Biochemist: The target is plasmid stabilization system protein ParE from Capnocytophaga: MGKKVKVTWSAVAKIQYYDTLIFWNEHNQSNEYSKKIRAKIKEASSKLSSFPKIGKERPEDREVRQIIVLSHFSLFYRIYEINEDLTEIVIVTFWDNRNDPNKLKF

The starting nanobody, numbered sequentially along its chain, is: QVQLQESGGGLVQAGGSLRLSCVASGRTDNIRLMVWFRQAPGKERKFVAAIVKDIIEYAESVKGRFTISRDNAKNTVHLQMNSLKPEDTAVYYCHSNDPYSGRSYWGKGTQVTVSS

Predicted structure:
Amino acid sequence: MGKKVKVTWSAVAKIQYYDTLIFWNEHNQSNEYSKKIRAKIKEASSKLSSFPKIGKERPEDREVRQIIVLSHFSLFYRIYEINEDLTEIVIVTFWDNRNDPNKLKF
Amino acid sequence: QVQLQESGGGLVQAGGSLRLSCVASGRTDNIRLMVWFRQAPGKERKFVAAIVKDIIEYAESVKGRFTISRDNAKNTVHLQMNSLKPEDTAVYYCHSNDPYSGRSYWGKGTQVTVSS
């Protein structure tokens, strides 16, 4: 039907994401906030599939783009043109923007 | 300290099935997360499936074909892989971490090879 866009997660990003969900579940003694994070991440992933270039380019590496979720979390991702029929978006980092910025890596 | 050991890999024809297991041992009382990743030759490790308390998630490429399950009595997580395709060929790793210390634990991996 048109060019397919596939969104995949690196191991690093997926671990960071699940660590965040577990942290908030245990901190709050409730899964309400982690459910909200999951819902917004699914929404963001769908937006990336439709609009791969929606994220802001990073000045330190223009091939990395960033979208912000729930004001505090970032998805950092790269876009790869696999062939004429397939684009792959790889989420390379899931980040809590309140963390030490010196530890941020792509 | 946690040790993870994968098993169940092997060579299988396309359309076939395999069941992987990941057994956790050691200090497992803080383990909340069990994730399967896979790594094809020359590529990065990529997410396959996760079980996090009452949450189960799959990569889009494996939905409907793979099923993750947990046996808490044995500290074991299984990955049932059906309708296998050549592109599923990879070393499959299980992963967990301690959310309080941030320590990551990886198994040594099990090879899955799907011939056409």

Structural biologist: Every complex we discuss is a model, so the binding outcomes are predictions rather than measurements.

Biochemist: I'm tempted to drop Y100V from the panel. Would that mean missing a better binder?

Structural biologist: No, drop it; predicted binding declines. Tyr100, in the nanobody's CDR3, hydrogen-bonds to the target's Glu26. Valine is shorter and has no hydroxyl, and the variant finds no reliable pose, so I can't tell whether the missing bond is to blame.

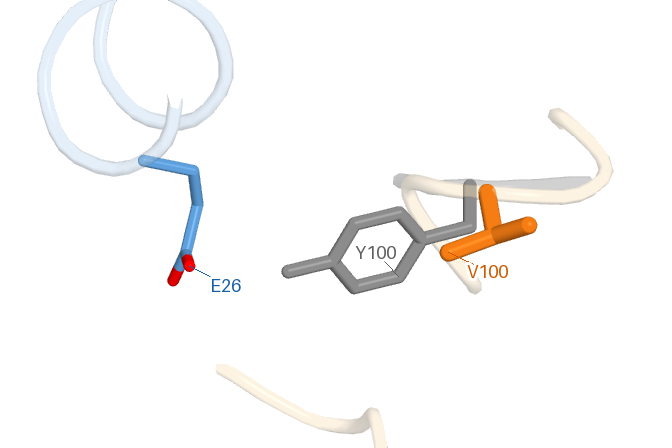
Y100V beside the target's Glu26, with the old side chain gray, the new one orange and target residues blue. The close-ups each come from a single predicted structure, whose polar contacts are dashed; the text counts only contacts that most of the models share.

Biochemist: Is N97F an improvement over the incumbent, our best design so far?

Structural biologist: No, it's a predicted step backward. Asn97 in CDR3 hydrogen-bonds to the target's Asp19, whereas with phenylalanine the placement of the nanobody becomes uncertain. A nonpolar ring is probably a poor neighbor for that carboxylate.

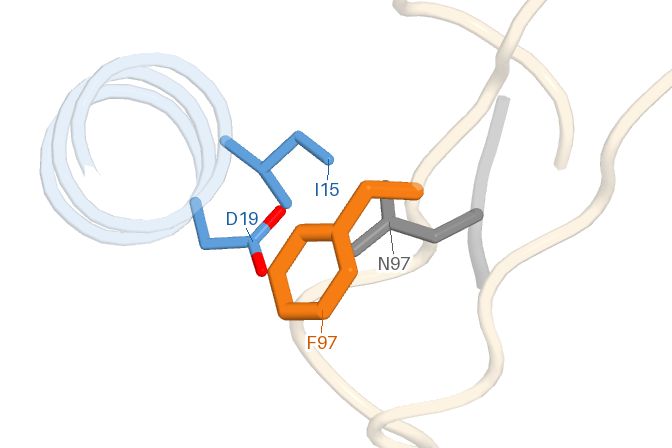
N97F laid onto the earlier design's pose, with the target's Ile15 and Asp19.

Biochemist: How does P99I change binding?

Structural biologist: It erodes predicted binding. Pro99 in CDR3 rests against the target's Ile22. Isoleucine is also hydrophobic, but it yields no convincing complex; perhaps its branched side chain fits this loop poorly.

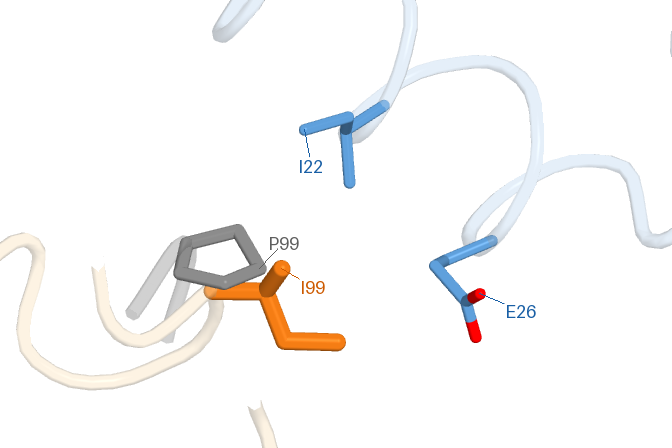
P99I near the target's Ile22 and Glu26.

Biochemist: Would I miss a better binder by leaving out P99G?

Structural biologist: Yes, keep it; it's predicted to bind better and becomes the incumbent. Glycine gives up proline's contact with the target's Ile22, and the nanobody's Tyr100 loses its hydrogen bond to Glu26. However, framework Phe47 gains a backbone-to-backbone hydrogen bond with the target's Trp9. A more flexible CDR3 may let the whole nanobody settle differently.

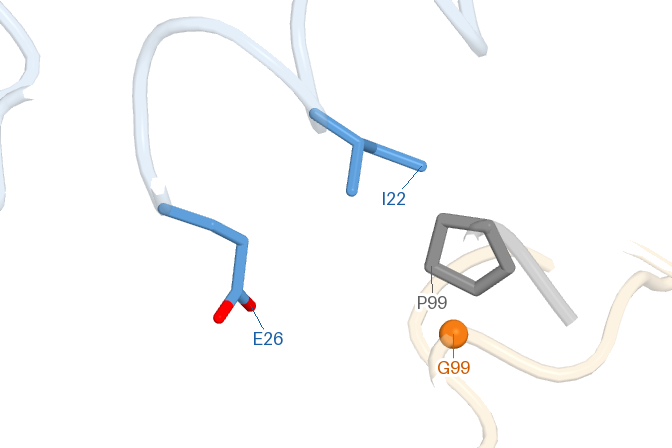
P99G near the target's Ile22 and Glu26.

Biochemist: Does R32N improve on that incumbent?

Structural biologist: No, the prediction is worse. Arg32 in CDR1 lies against the target's Ile22 and forms a salt bridge with Glu26. Asparagine makes no lasting contact, presumably because it lacks both the reach and the charge.

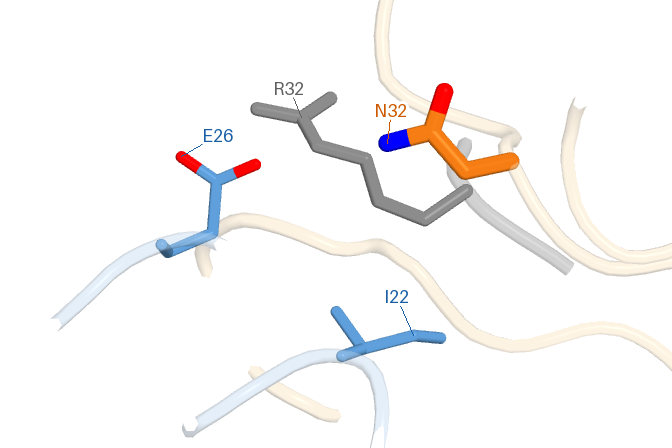
R32N with the target's Ile22 and Glu26.

Biochemist: Briefly, what does K53L do to binding?

Structural biologist: It boosts predicted binding greatly, and joins P99G in the incumbent. Lys53 in CDR2 has no stable contact with the target, while leucine packs against the target's helix at Ile22 and Asn25. The likely benefit is covering nonpolar surface without having to strip water from a charged group.

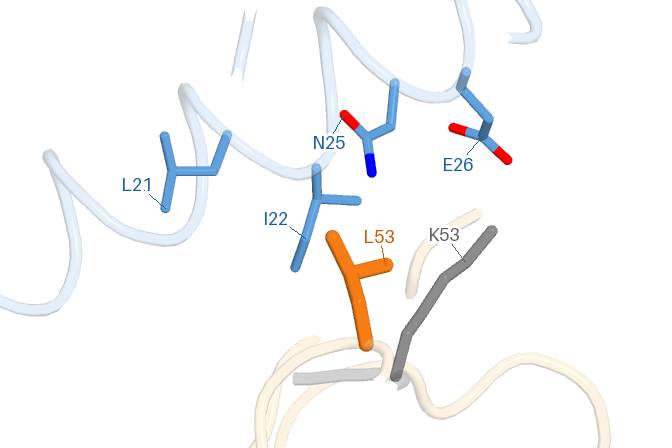
K53L with the target's Leu21, Ile22, Asn25 and Glu26.

Biochemist: I'm tempted to drop N97R. Would I lose a better binder?

Structural biologist: No, it's predicted to bind about the same, so Asn97 stays. Arginine replaces the hydrogen bond to the target's Asp19 with a salt bridge, and packs against Ile15 and Asp19. The cost of desolvating and ordering a long, charged side chain may cancel those gains.

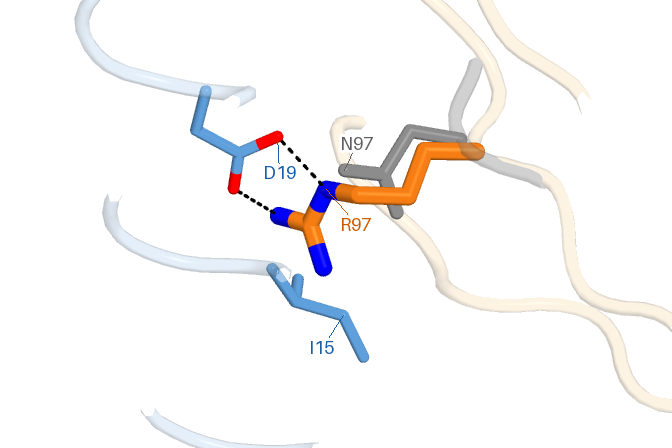
N97R with the target's Ile15 and Asp19.

Biochemist: Is I55R an improvement over the incumbent?

Structural biologist: No, it's a large step backward in predicted binding. Ile55 in CDR2 leans on the target's Arg38. The mutation would bring positive charges together there, which may be why the model can't settle on a pose.

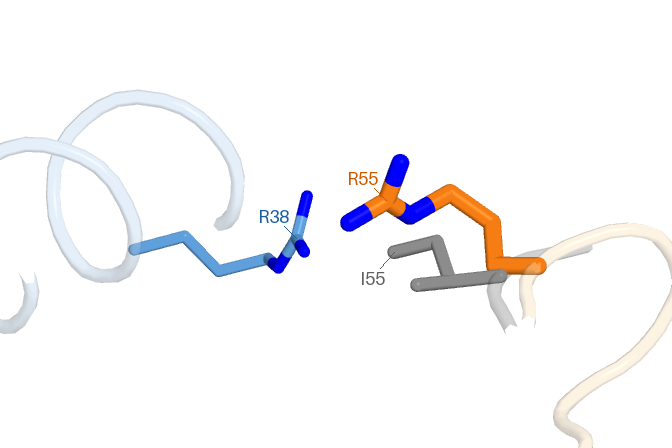
I55R laid onto the earlier design's pose, with the target's Arg38.

Biochemist: How does V52M change binding?

Structural biologist: It erodes predicted binding severely. Val52 in CDR2 sits against the target's Tyr18 and Ile22. Methionine keeps Ile22 and reaches Leu21 but leaves Tyr18, and the nanobody's Leu53 loses its hold on Ile22 and Asn25. The longer side chain seems to dislodge its neighbor.

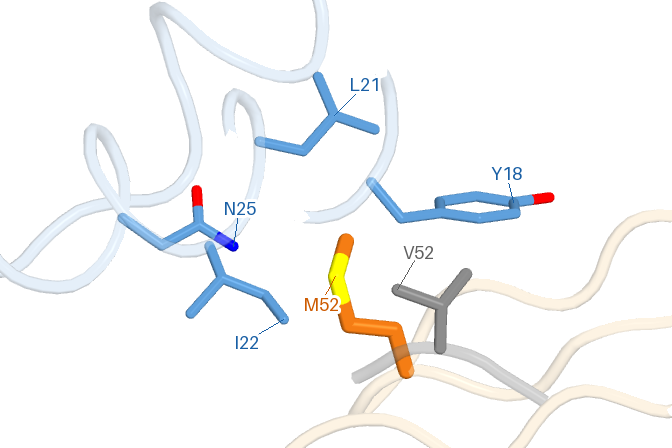
V52M with the target's Tyr18, Leu21, Ile22 and Asn25.

Biochemist: If I cut I55F from the panel, do I miss a better binder?

Structural biologist: Yes, keep it; predicted binding improves, and it enters the incumbent. Where isoleucine touches just the target's Arg38, phenylalanine also reaches Tyr18 and Leu21. A broad ring plausibly suits both that hydrophobic patch and the arginine's flat face. Nearby, the nanobody's Leu53 picks up the target's Leu21, and its Asp54 gains a hydrogen bond to the target's Asn31.

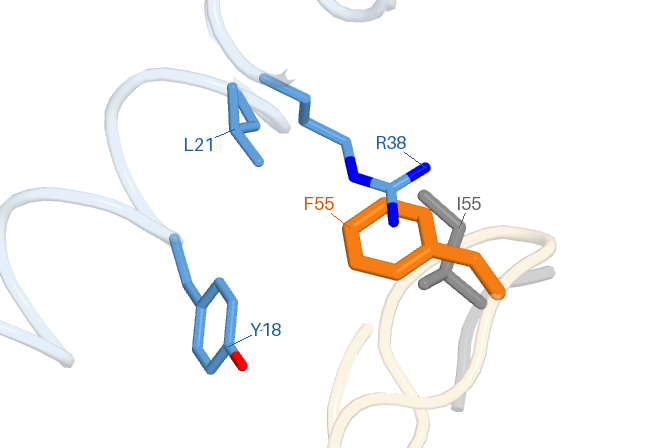
I55F with the target's Tyr18, Leu21 and Arg38.

Biochemist: Does D54G beat the incumbent?

Structural biologist: No, it's predicted to be on par, so Asp54 stays. Glycine forfeits the CDR2 hydrogen bond to the target's Asn31, and the nanobody's Phe55 slips off Tyr18. Meanwhile, framework Lys46 and Phe47 gain packing on the target's Thr8 and Trp9, respectively. Those changes may offset each other.

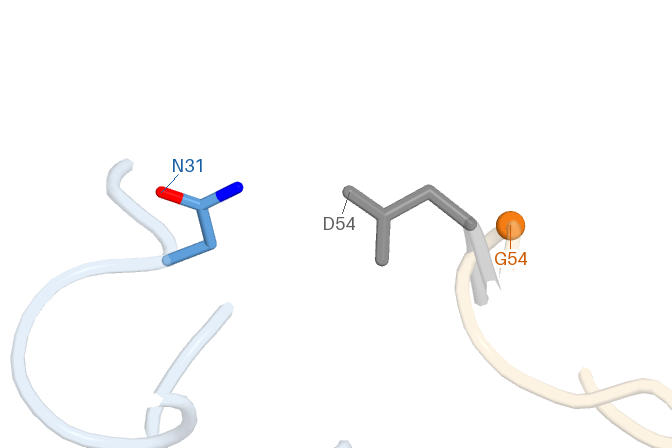
D54G with the target's Asn31.

Biochemist: In short, what does N97I do?

Structural biologist: It weakens predicted binding. Isoleucine only grazes the target's Ile15 and Asp19, and can't reproduce asparagine's hydrogen bond to Asp19. The nanobody's Leu33 gains contact with the target's Tyr18, but that apparently isn't enough. As with phenylalanine, a nonpolar side chain seems ill suited here.

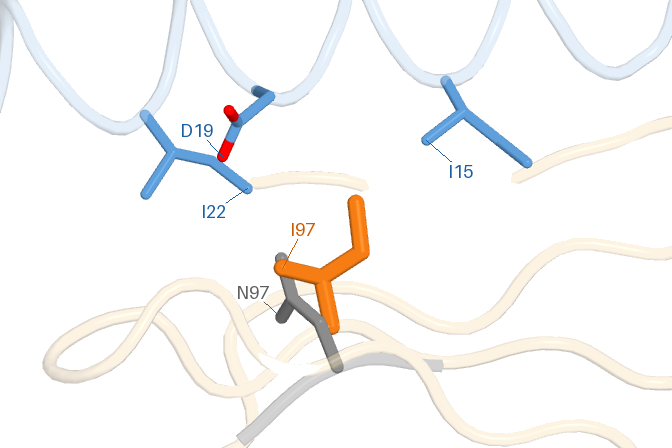
N97I with the target's Ile15, Asp19 and Ile22.

Biochemist: I'm tempted to drop N97E. Would that mean missing a better binder?

Structural biologist: Yes, keep it; it's predicted to bind better and becomes the incumbent. Glutamate trades the hydrogen bond to the target's Asp19 for a like charge close to that residue, and the nanobody's Glu57 loses its salt bridge with the target's Arg38. Both changes look unfavorable, so the contacts don't explain the gain.

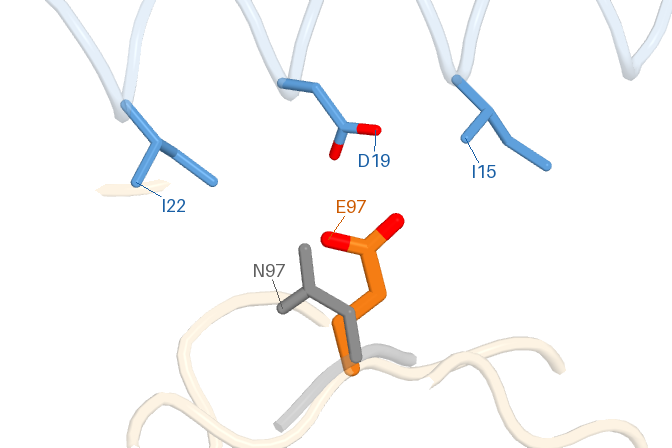
N97E with the target's Ile15, Asp19 and Ile22.

Biochemist: Is F55E an improvement over that design?

Structural biologist: No, it's predicted to be far worse, with no dependable pose. Glutamate could in principle pair with the target's Arg38, but it removes the ring that covers Tyr18, Leu21 and Arg38. Since either charge fares badly at position 55, hydrophobic packing is probably what counts.

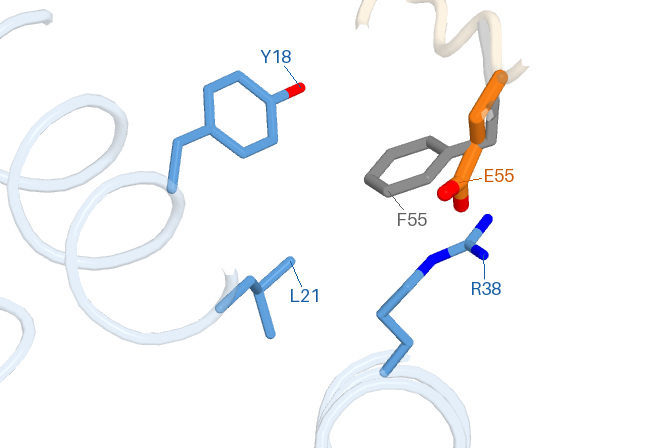
F55E laid onto the earlier design's pose, with the target's Tyr18, Leu21 and Arg38.

Biochemist: How does V52I affect binding?

Structural biologist: Predicted binding falls sharply. Isoleucine adds only a methylene to the valine nestled against the target's Tyr18 and Ile22, yet the model no longer places the nanobody reliably. Taken with methionine, that suggests there is no spare room here.

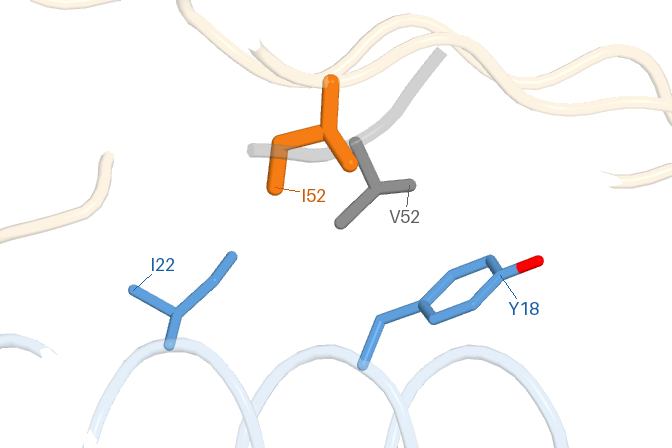
V52I laid onto the earlier design's pose, with the target's Tyr18 and Ile22.

Biochemist: Would leaving out L53G cost me a better binder?

Structural biologist: No, drop it; predicted binding declines steeply. In the incumbent, Leu53 covers the target's Leu21 and Ile22. Glycine leaves no side chain to do that and may also loosen CDR2, and no trustworthy pose emerges.

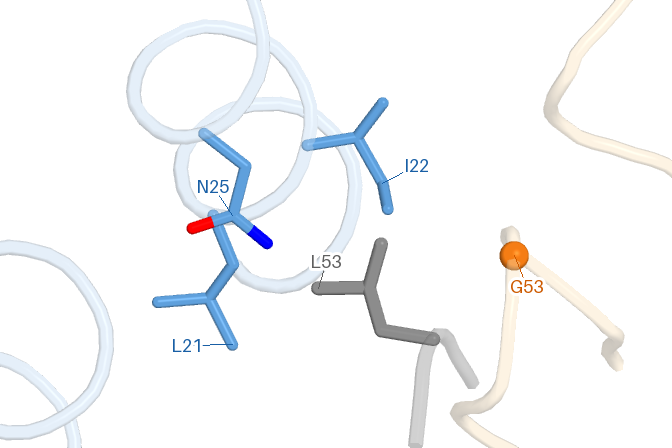
L53G with the target's Leu21, Ile22 and Asn25.

Biochemist: Which design is best overall?

Structural biologist: The one carrying K53L+I55F+N97E+P99G. It has a confidently modeled interface and is predicted to bind far better than the starting nanobody.

Its sequence is: QVQLQESGGGLVQAGGSLRLSCVASGRTDNIRLMVWFRQAPGKERKFVAAIVLDFIEYAESVKGRFTISRDNAKNTVHLQMNSLKPEDTAVYYCHSEDGYSGRSYWGKGTQVTVSS

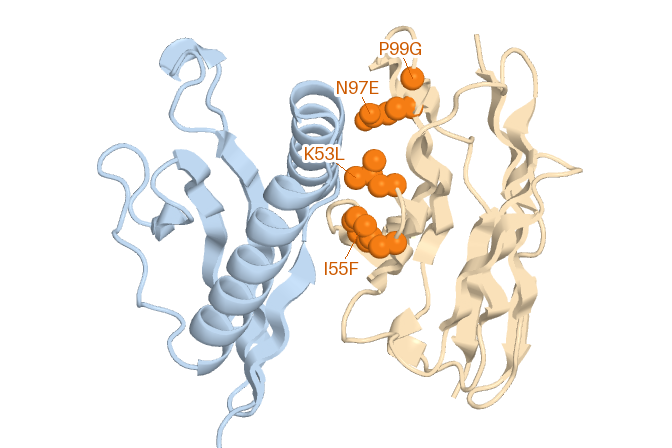
The final complex, with the target pale blue, the nanobody pale orange and the side chains that differ from the start as orange spheres.

Biochemist: So what does this target want from a binder?

Structural biologist: The predictions favor close hydrophobic coverage of its helix around Tyr18, Leu21 and Ile22. In the nanobody's CDR2, that means a compact valine at 52, leucine at 53 and an aromatic ring at 55, which also meets the target's Arg38. In CDR1, they prefer arginine to asparagine at 32, against the target's Ile22. In CDR3, they favor glycine at 99 and a polar or charged residue at 97, where glutamate does best for reasons that remain unclear.

Unmutated positions carry the rest of the modeled interface, though their preferences are untested. The nanobody's Leu33, Val35, Phe37, Phe47, Ala50, His95 and Trp106 line the same target helix, from Ala11 to Ile22. Its Glu57 pairs with the target's Lys14 and hydrogen-bonds to Tyr18, and its Lys46 pairs with the target's Glu88. The backbones of its Arg45 and Phe47 bond to those of the target's Ala11 and Trp9.

The predictions argue against enlarging the nanobody's residue 52, stripping the side chain from 53, putting either charge at 55, making 97 hydrophobic, or using isoleucine at 99 or valine at 100. They also caution against judging by polar contacts alone, since a new salt bridge can bring no predicted gain and a design can improve while losing one.